# Mutational analysis of a nanobody against histidinol-phosphate transaminase

The surface covered by the nanobody comprises two helices, a neighbouring loop and the C-terminal end of the target chain, a histidinol-phosphate transaminase sequence from a Gammaproteobacteria bacterium. All structures and effects on binding described here come from computation rather than experiment.

Target sequence: MSANFLLQEKDEIDKNAKAILTERSSLSTALSAIDGLSVYPSQANFILFRAPGANALFEALKTQGVLIKNLSSAPNLDNCLRVTVGSAEENALFITIVKGYYD

Starting nanobody: DVQLVESGGGVVQPGGSLRLSCVASGYTVSSLSLGWYRQAPGKEREKVAHIVEGGETIYADSAKGRFTISRDESKNTVYLQMNSLRPEDTAAYYCRAFVVRLVRDYWGQGTLVTVSS

Here is the predicted structure of the unmutated complex.
């Protein structure tokens, strides 16, 4: 395995990490602007948030092919959902639905 | 298509009460994310109250303790009970529905509320 091949793999990993950080910041900002939602800080590739009627929102997103994690049945996570940072297009659809749902 | 028709607006003195109604067609009110919004002359439209499909409610700070949003599935209607009305509540009140399947909102025509002595 050549050194140039290893450096190319590192460059691709760095680009993907930067894209995730950019999209995570964009997602967090958009969710924080929605009145009624609580958005928690994230250093991971997902965002945890609390939304009134989380079960209904989860099902609504699912009907549009947007699959997130519903944590609302766990202790101390009432109305909590977890969205994995996706592509710009996936994140935009998620935000459009959530904004429409509450705003 | 969703159609929303508001009614119940009028002129009332400060301290009075009004109940606004919004009759929905095309979808059942329990399958919609529904809200009441208002727009005073020269101001931007603002959210007043909201009820999600599961029945949970959200209120603007200006409405808390005075206004109650509710729905009646048998009449396919969402209501806004407004108590302790103040002159600053004077506005056009609009019903809004968000249809997740269409990723689209729909608005009623509005009903006028005037609070003056």
């Amino acid at each position: 395995m050549s050194a140039n091949f290893l450096l190319q793999e590192k460059d691709e990993i760095d680009k993907n990490a930067k894209a995730i950080l950019t999209e995570r910041s964009s997602l967090s900002t958009a969710l924080s602007a929605i009145d009624g939602l609580s958005v928690y800080p994230s250093q991971a590739n997902f965002i945890l948030f609390r939304a009134p009627g989380a079960n209904a929102l989860f099902e609504a997103l699912k009907t549009q092919g947007v699959l997130i994690k519903n944590l609302s049945s766990a202790p101390n996570l009432d109305n909590c959902l977890r969205v994995t940072v996706g592509s710009a297009e996936e994140n935009a659809l998620f935000i459009t639905i959530v904004k429409g749902y509450y705003d | 298509d969703v159609q929303l028709v508001e009614s119940g607006g009028g002129v009332v003195q400060p301290g009075g009460s009004l109940r606004l109604s919004c009759v929905a067609s095309g979808y059942t009110v329990s399958s919609l994310s529904l809200g009441w919004y208002r727009q005073a002359p020269g101001k931007e439209r603002e959210k007043v109250a909201h009820i999600v499909e599961g029945g949970e409610t959200i209120y603007a700070d200006s409405a808390k303790g005075r206004f109650t949003i509710s729905r009646d599935e048998s009449k396919n209607t969402v209501y806004l009970q407004m108590n302790s009305l103040r002159p600053e509540d004077t506005a056009a009140y609009y019903c809004r529905a968000f249809v997740v399947r269409l990723v689209r909102d729909y608005w009623g025509q509005g009903t006028l509320v005037t609070v003056s002595s």

Residues are numbered sequentially along each chain, without an antibody numbering scheme, and belong to the nanobody unless marked as the target's. Each mutant is made from, and compared with, the current lead, initially the starting design.

## 1. Phe98 to Gln and Val103 to Tyr

In CDR3, Phe98 lies against target Ile97, Gly100 and Tyr101, and Val103 against target Gln64 and Ile97. The sequence containing Gln98 and Tyr103 is predicted to bind much more loosely. No reliable complex emerges. Either the polar amide or the bulky phenol could disturb this largely nonpolar patch.

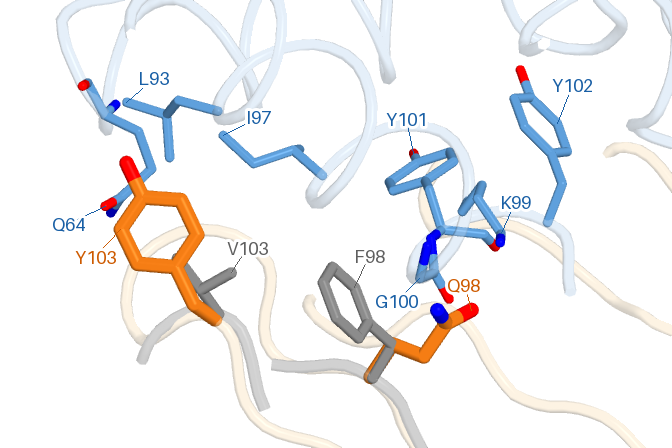
Phe98 to Gln and Val103 to Tyr, overlaid on the earlier pose near target Gln64, Ile97 and Tyr101, with old side chains gray, new ones orange and target residues blue. Dashes in these pictures mark polar contacts in a single prediction; the discussion ignores those that don't recur across predictions.

## 2. Asp105 to Ala

Asp105, in CDR3, has no persistent contact with the target. Its mutation to Ala is flagged as probably neutral for predicted affinity. Alanine makes no contact either, so the charge seems dispensable, and the lead stands.

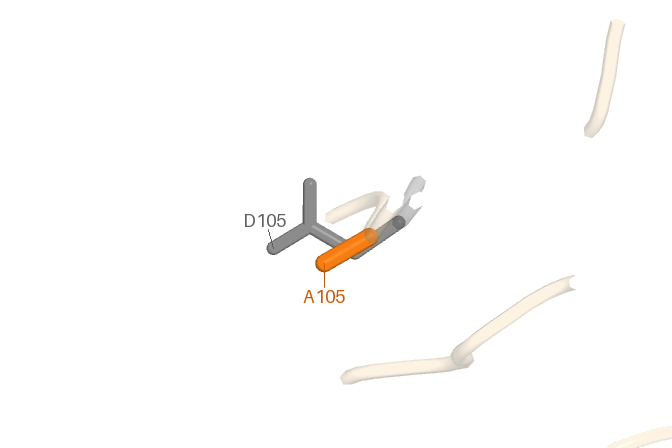
Asp105 to Ala, with no target residue close enough to draw.

## 3. Val103 to Leu

Val103 rests on target Gln64 and Ile97. In the Leu103 variant, modelled recognition of the target is intact. Leucine retains Ile97 but leaves Gln64, to which the Arg101 backbone also loses its hydrogen bond. A slightly longer aliphatic chain seems tolerated, but is not adopted here.

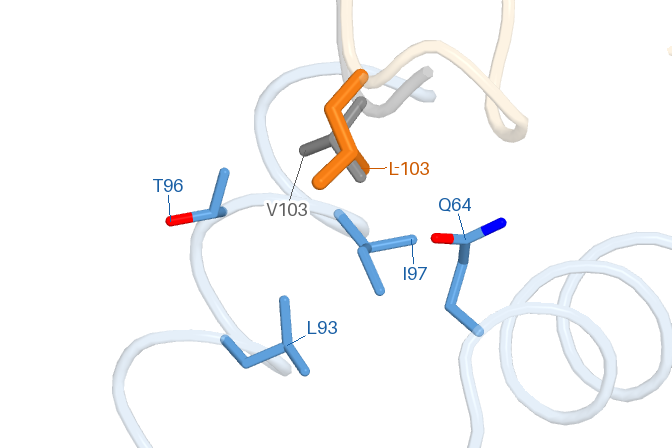
Val103 to Leu beside target Gln64, Leu93 and Ile97.

## 4. His50 to Phe

His50, in CDR2, hydrogen-bonds to the backbone of target Tyr101 and lies against target Tyr102. With Phe here, the predicted hold on the target loosens greatly. The complex cannot be modelled with confidence, plausibly because a phenyl ring cannot replace the imidazole's hydrogen bond.

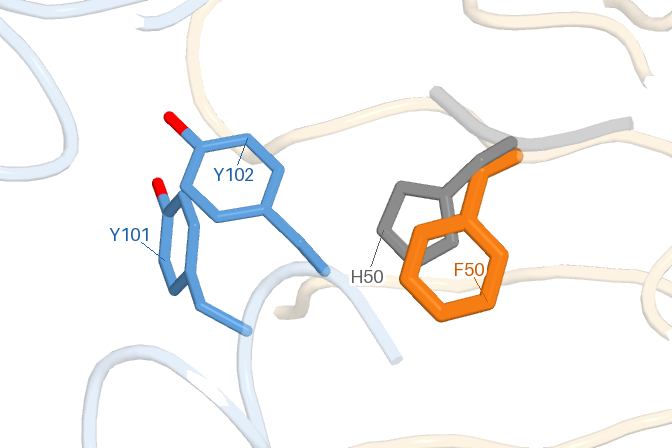
His50 to Phe beside target Tyr101 and Tyr102.

## 5. Glu53 to Thr and Val103 to Leu

Glu53, in CDR2, touches and hydrogen-bonds to target Tyr101, while Val103 meets target Gln64 and Ile97. By calculation, introducing Thr53 and Leu103 appears to boost binding, and this mutant becomes the current lead.

Thr53 keeps a hydrogen bond to target Tyr101 and adds a backbone-mediated one, while Leu103 preserves valine's partners. Val100 gains packing on target Gln64, although hydrogen bonds from Glu56 to target Asn79 and from Arg101 to target Gln64 disappear. Since Leu103 alone is neutral, the gain probably comes from threonine, at least in this pairing.

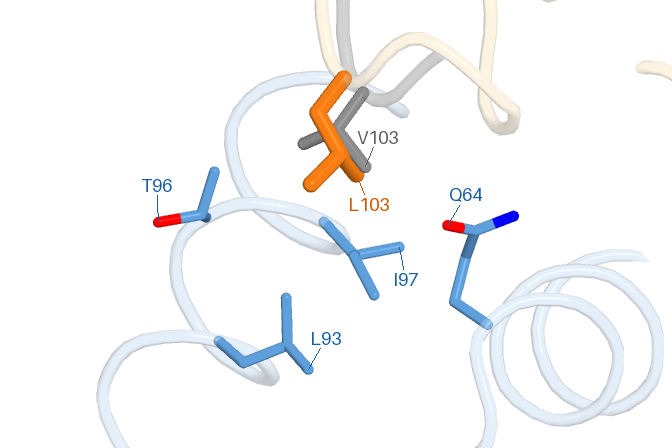
Val103 to Leu in the double mutant, beside target Gln64, Leu93 and Ile97.

## 6. Val99 to Ala

Val99, in CDR3, makes no lasting target contact. The sequence containing Ala99 is predicted to bind more tightly and becomes the current lead, retaining Thr53 and Leu103.

Alanine also stays clear of the target, but the backbones of Val100 and Arg101 now hydrogen-bond to target Gln64, as Val100 gives up its packing there. The smaller side chain may let the loop settle more favourably.

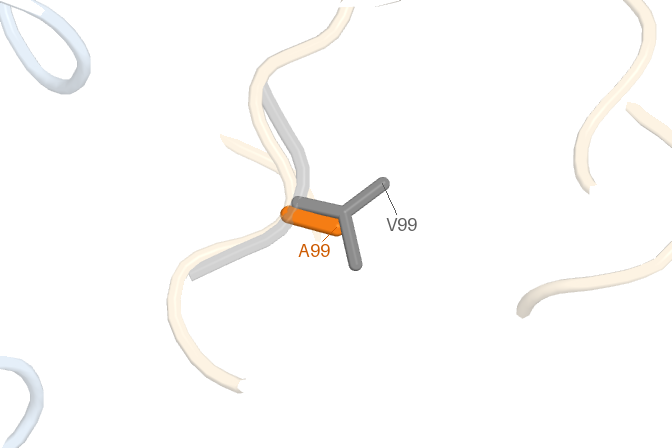
Val99 to Ala, with no target residue within drawing range.

## 7. Leu102 to Phe

Leu102, in CDR3, only grazes target Gln64. The prediction for Phe102 suggests little change in affinity, and the lead stays. The ring finds no stable partner, so its extra surface apparently goes unused. Arg101 loses its backbone bond to target Gln64 without evident cost.

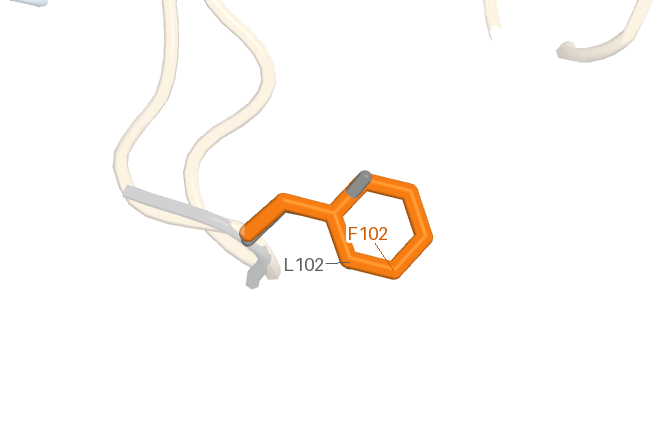
Leu102 to Phe, with no target residue near enough to show.

## 8. Phe98 to Leu

Phe98 spans target Ile97, Gly100 and Tyr101. In the Leu98 variant, predicted recognition is far poorer. No dependable pose is found. Hydrophobicity alone seems insufficient, perhaps because a flat ring fits over the helix surface that glycine leaves exposed.

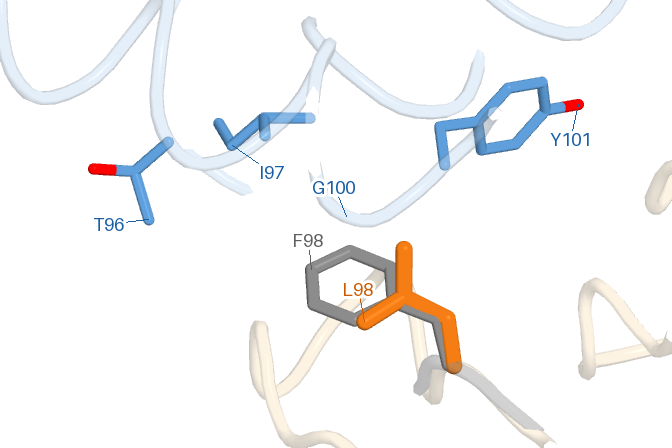
Phe98 to Leu, overlaid on the earlier pose near target Ile97, Gly100 and Tyr101.

## 9. Thr53 to Asn

Thr53 engages target Tyr101 through side-chain and backbone hydrogen bonding. With Asn, the modelled hold loosens sharply. Asparagine still bonds to Tyr101, and Glu56 gains contact with target Pro52, but the backbone bond is lost. Glutamate also lacks that bond, suggesting that threonine's compact, branched shape helps position the main chain.

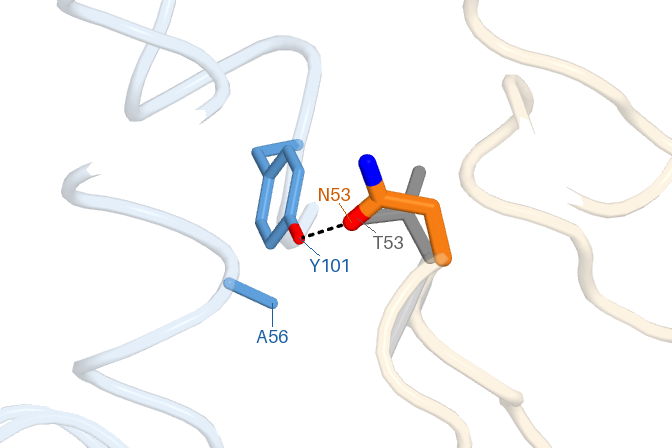
Thr53 to Asn beside target Ala56 and Tyr101.

## 10. Phe98 to Met and Leu103 to His

Phe98 covers target Ile97, Gly100 and Tyr101, while Leu103 in the current lead reaches target Gln64, Leu93 and Ile97. Computationally, Met98 with His103 appears to compromise binding severely. No credible complex results. Losing the phenyl ring and placing a polar group among aliphatic partners could both contribute.

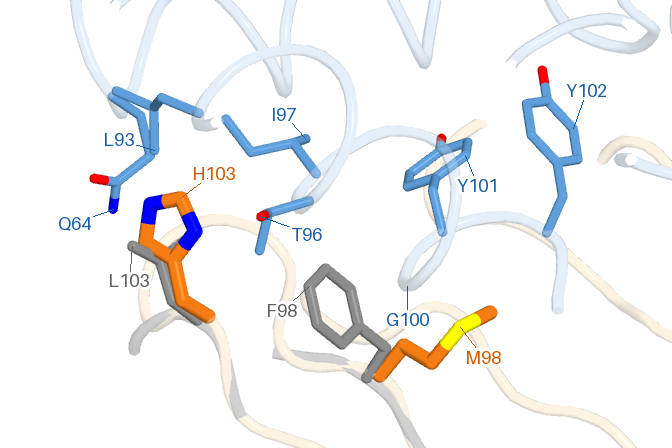
Phe98 to Met and Leu103 to His, overlaid on the earlier pose near target Leu93, Ile97 and Tyr101.

## 11. Leu103 to Phe

Leu103 sits among target Gln64, Leu93 and Ile97. The sequence containing Phe103 is predicted to bind far more loosely. The ring exchanges Gln64 for target Thr96, and although Val52 gains contact with target Tyr102, Phe98 loses target Ile97. The extra bulk may displace Phe98 from part of its site.

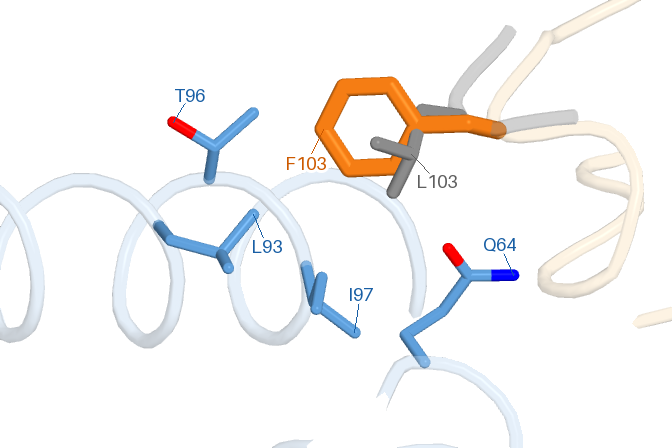
Leu103 to Phe beside target Gln64, Leu93, Thr96 and Ile97.

## 12. Arg96 to Gly

Arg96, at the base of CDR3, hydrogen-bonds to the backbone of target Gly100 and Asp103. Its mutation to Gly is flagged for a large predicted loss of affinity. The model yields no trustworthy pose. Glycine removes both those bonds and a positive charge beside the acidic target terminus, and may also slacken the loop.

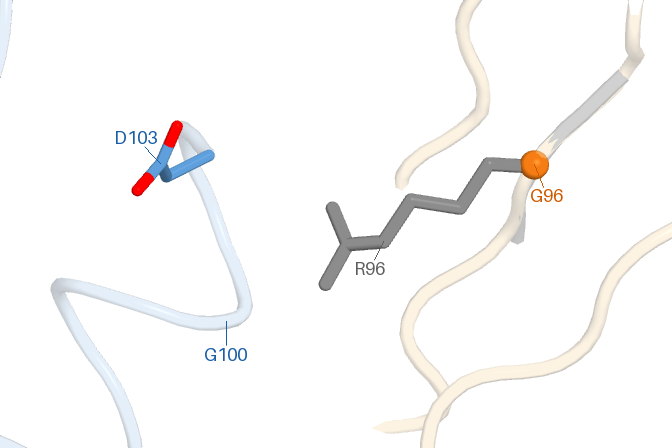
Arg96 to Gly, overlaid on the earlier pose near target Gly100 and Asp103.

## 13. Glu56 to Leu and Leu102 to Val

Glu56, in CDR2, lies against target Gly53, and Leu102 skims target Gln64. In the variant with Leu56 and Val102, computed recognition is much poorer. Leu56 shifts to target Pro52, while Val102 remains marginal. Thr53 loses its backbone bond to target Tyr101 and Leu103 loses target Leu93, suggesting a wider disturbance that cannot be assigned to either mutation.

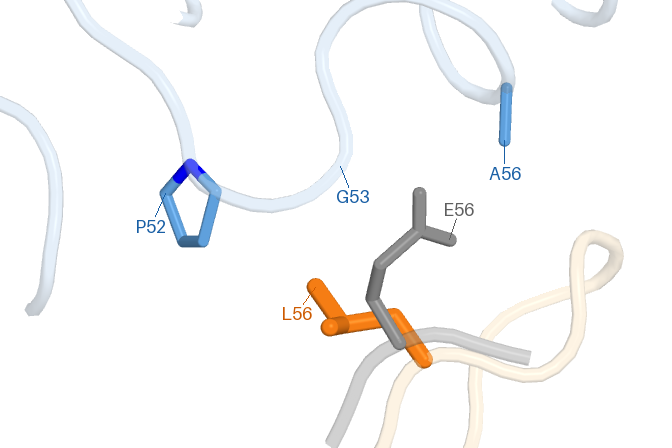
Glu56 to Leu beside target Pro52, Gly53 and Ala56.

## 14. Arg96 to Lys and Leu103 to Ser

Arg96 bonds to the backbone of target Gly100 and Asp103, and Leu103 contacts target Gln64, Leu93 and Ile97. With Lys96 and Ser103, the expected hold loosens greatly. Lysine preserves the bonds and adds packing on target Asp103, whereas serine scarcely reaches target Gln64 and Ile97. Lost nonpolar packing is the more visible explanation, though neither mutation is tested alone.

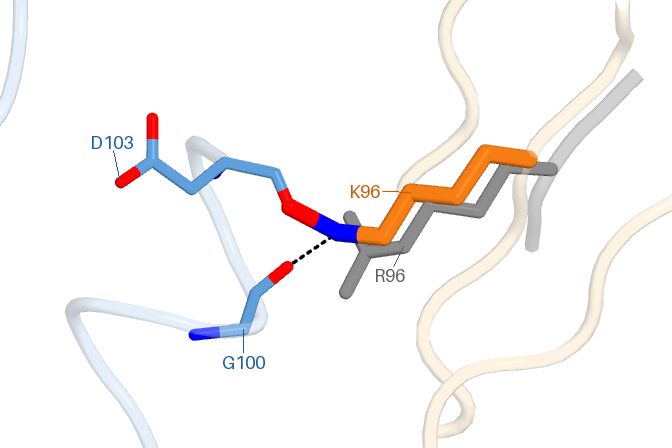
Arg96 to Lys beside target Gly100 and Asp103.

## 15. Ile58 to Phe and Leu103 to Gly

Ile58, in CDR2, rests on target Pro52 and Tyr102, while Leu103 covers target Gln64, Leu93 and Ile97. In the model, Phe58 with Gly103 appears to compromise binding heavily. No convincing pose remains. Crowding at the first site, a gap at the second, or both may be responsible.

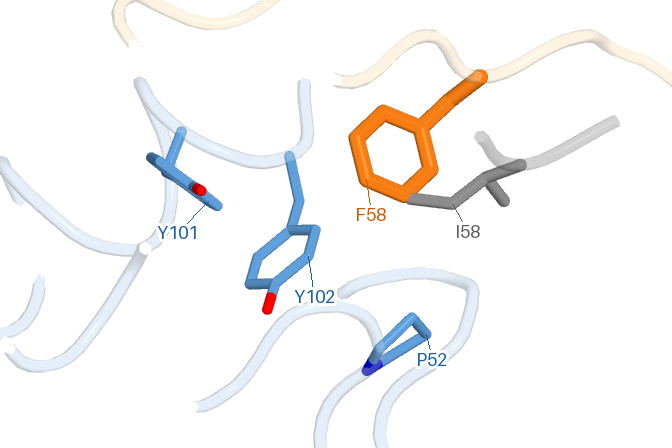
Ile58 to Phe beside target Pro52, Tyr101 and Tyr102.

## 16. Val100 to Thr

Val100, in CDR3, touches target Ala60 and Tyr101, and its backbone bonds to target Gln64. The sequence containing Thr100 is predicted to bind much more loosely. Threonine keeps Ala60 and the backbone bond but loses Tyr101, and Leu103 loses target Leu93. New Glu56 contacts with target Pro52 and Gly53 do not compensate. As the two side chains are similar in shape, the hydroxyl probably suits this nonpolar site poorly.

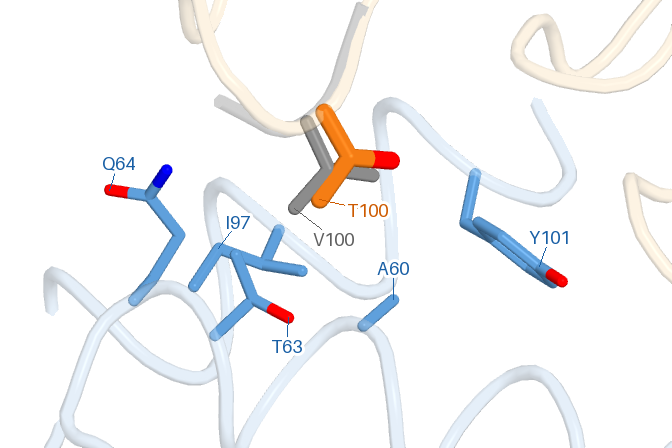
Val100 to Thr beside target Ala60, Gln64 and Tyr101.

## 17. Gly54 to Tyr and Phe98 to Lys

Gly54, in CDR2, brushes target Ala56 and Tyr101, while Phe98 lies across target Ile97, Gly100 and Tyr101. Tyr54 with Lys98 is flagged for a steep fall in predicted affinity. The complex is not reliably modelled. A charge replacing the ring could suffice, so the effect of Tyr54 remains unknown.

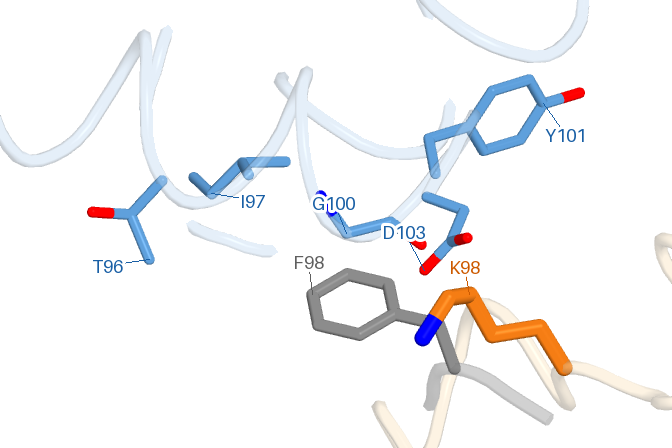
Phe98 to Lys, overlaid on the earlier pose near target Ile97, Gly100 and Tyr101.

## 18. Glu56 to Gly and Leu103 to Phe

Glu56 contacts target Gly53, and Leu103 contacts target Gln64, Leu93 and Ile97. In the variant with Gly56 and Phe103, predicted recognition is far poorer. No well-supported pose is obtained. Phe103 is already unfavourable alone, leaving the contribution of Gly56 uncertain.

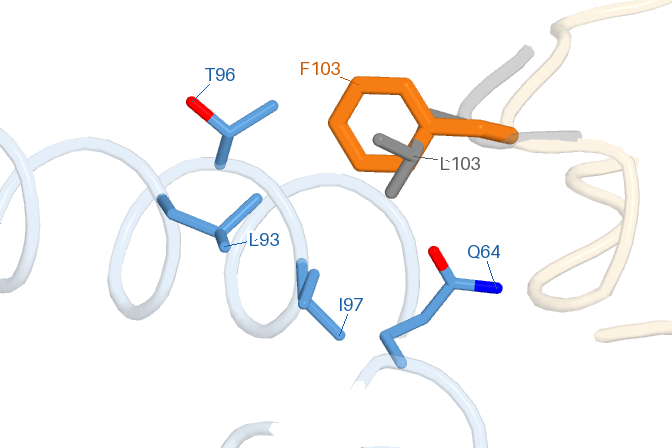
Leu103 to Phe in the double mutant, beside target Leu93, Thr96 and Ile97.

## The resulting design and the target's preferences

The best design is mutant 6, which carries Glu53 to Thr, Val99 to Ala and Val103 to Leu. It is predicted to bind far better than the start, with moderate confidence in the interface.

Final nanobody: DVQLVESGGGVVQPGGSLRLSCVASGYTVSSLSLGWYRQAPGKEREKVAHIVTGGETIYADSAKGRFTISRDESKNTVYLQMNSLRPEDTAAYYCRAFAVRLLRDYWGQGTLVTVSS

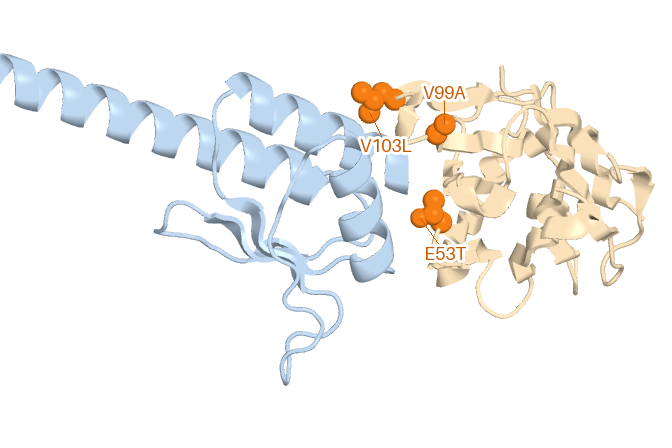
The final complex, with the target pale blue, the binder pale orange and side chains that differ from the start as orange spheres.

The predictions favour a binder that surrounds target Tyr101 and hydrogen-bonds to the nearby terminal backbone. His50 and Arg96 supply such bonds, as do the untested Ser33, Tyr37 and Lys47. Threonine is the preferred residue of those tried at position 53, while Val52 and Ile58 provide flanking nonpolar contact.

Against the helices, the predictions favour the aromatic Phe98, the nonpolar Val100 and a medium aliphatic residue, leucine or valine, at 103. Alanine at 99 seems to help indirectly, and positions 102 and 105 tolerate the single mutations tried there. They argue against removing the ring at 98, removing hydrogen-bonding side chains at 50 or 96, or introducing asparagine at 53, a hydroxyl at 100 or a bulky ring at 103.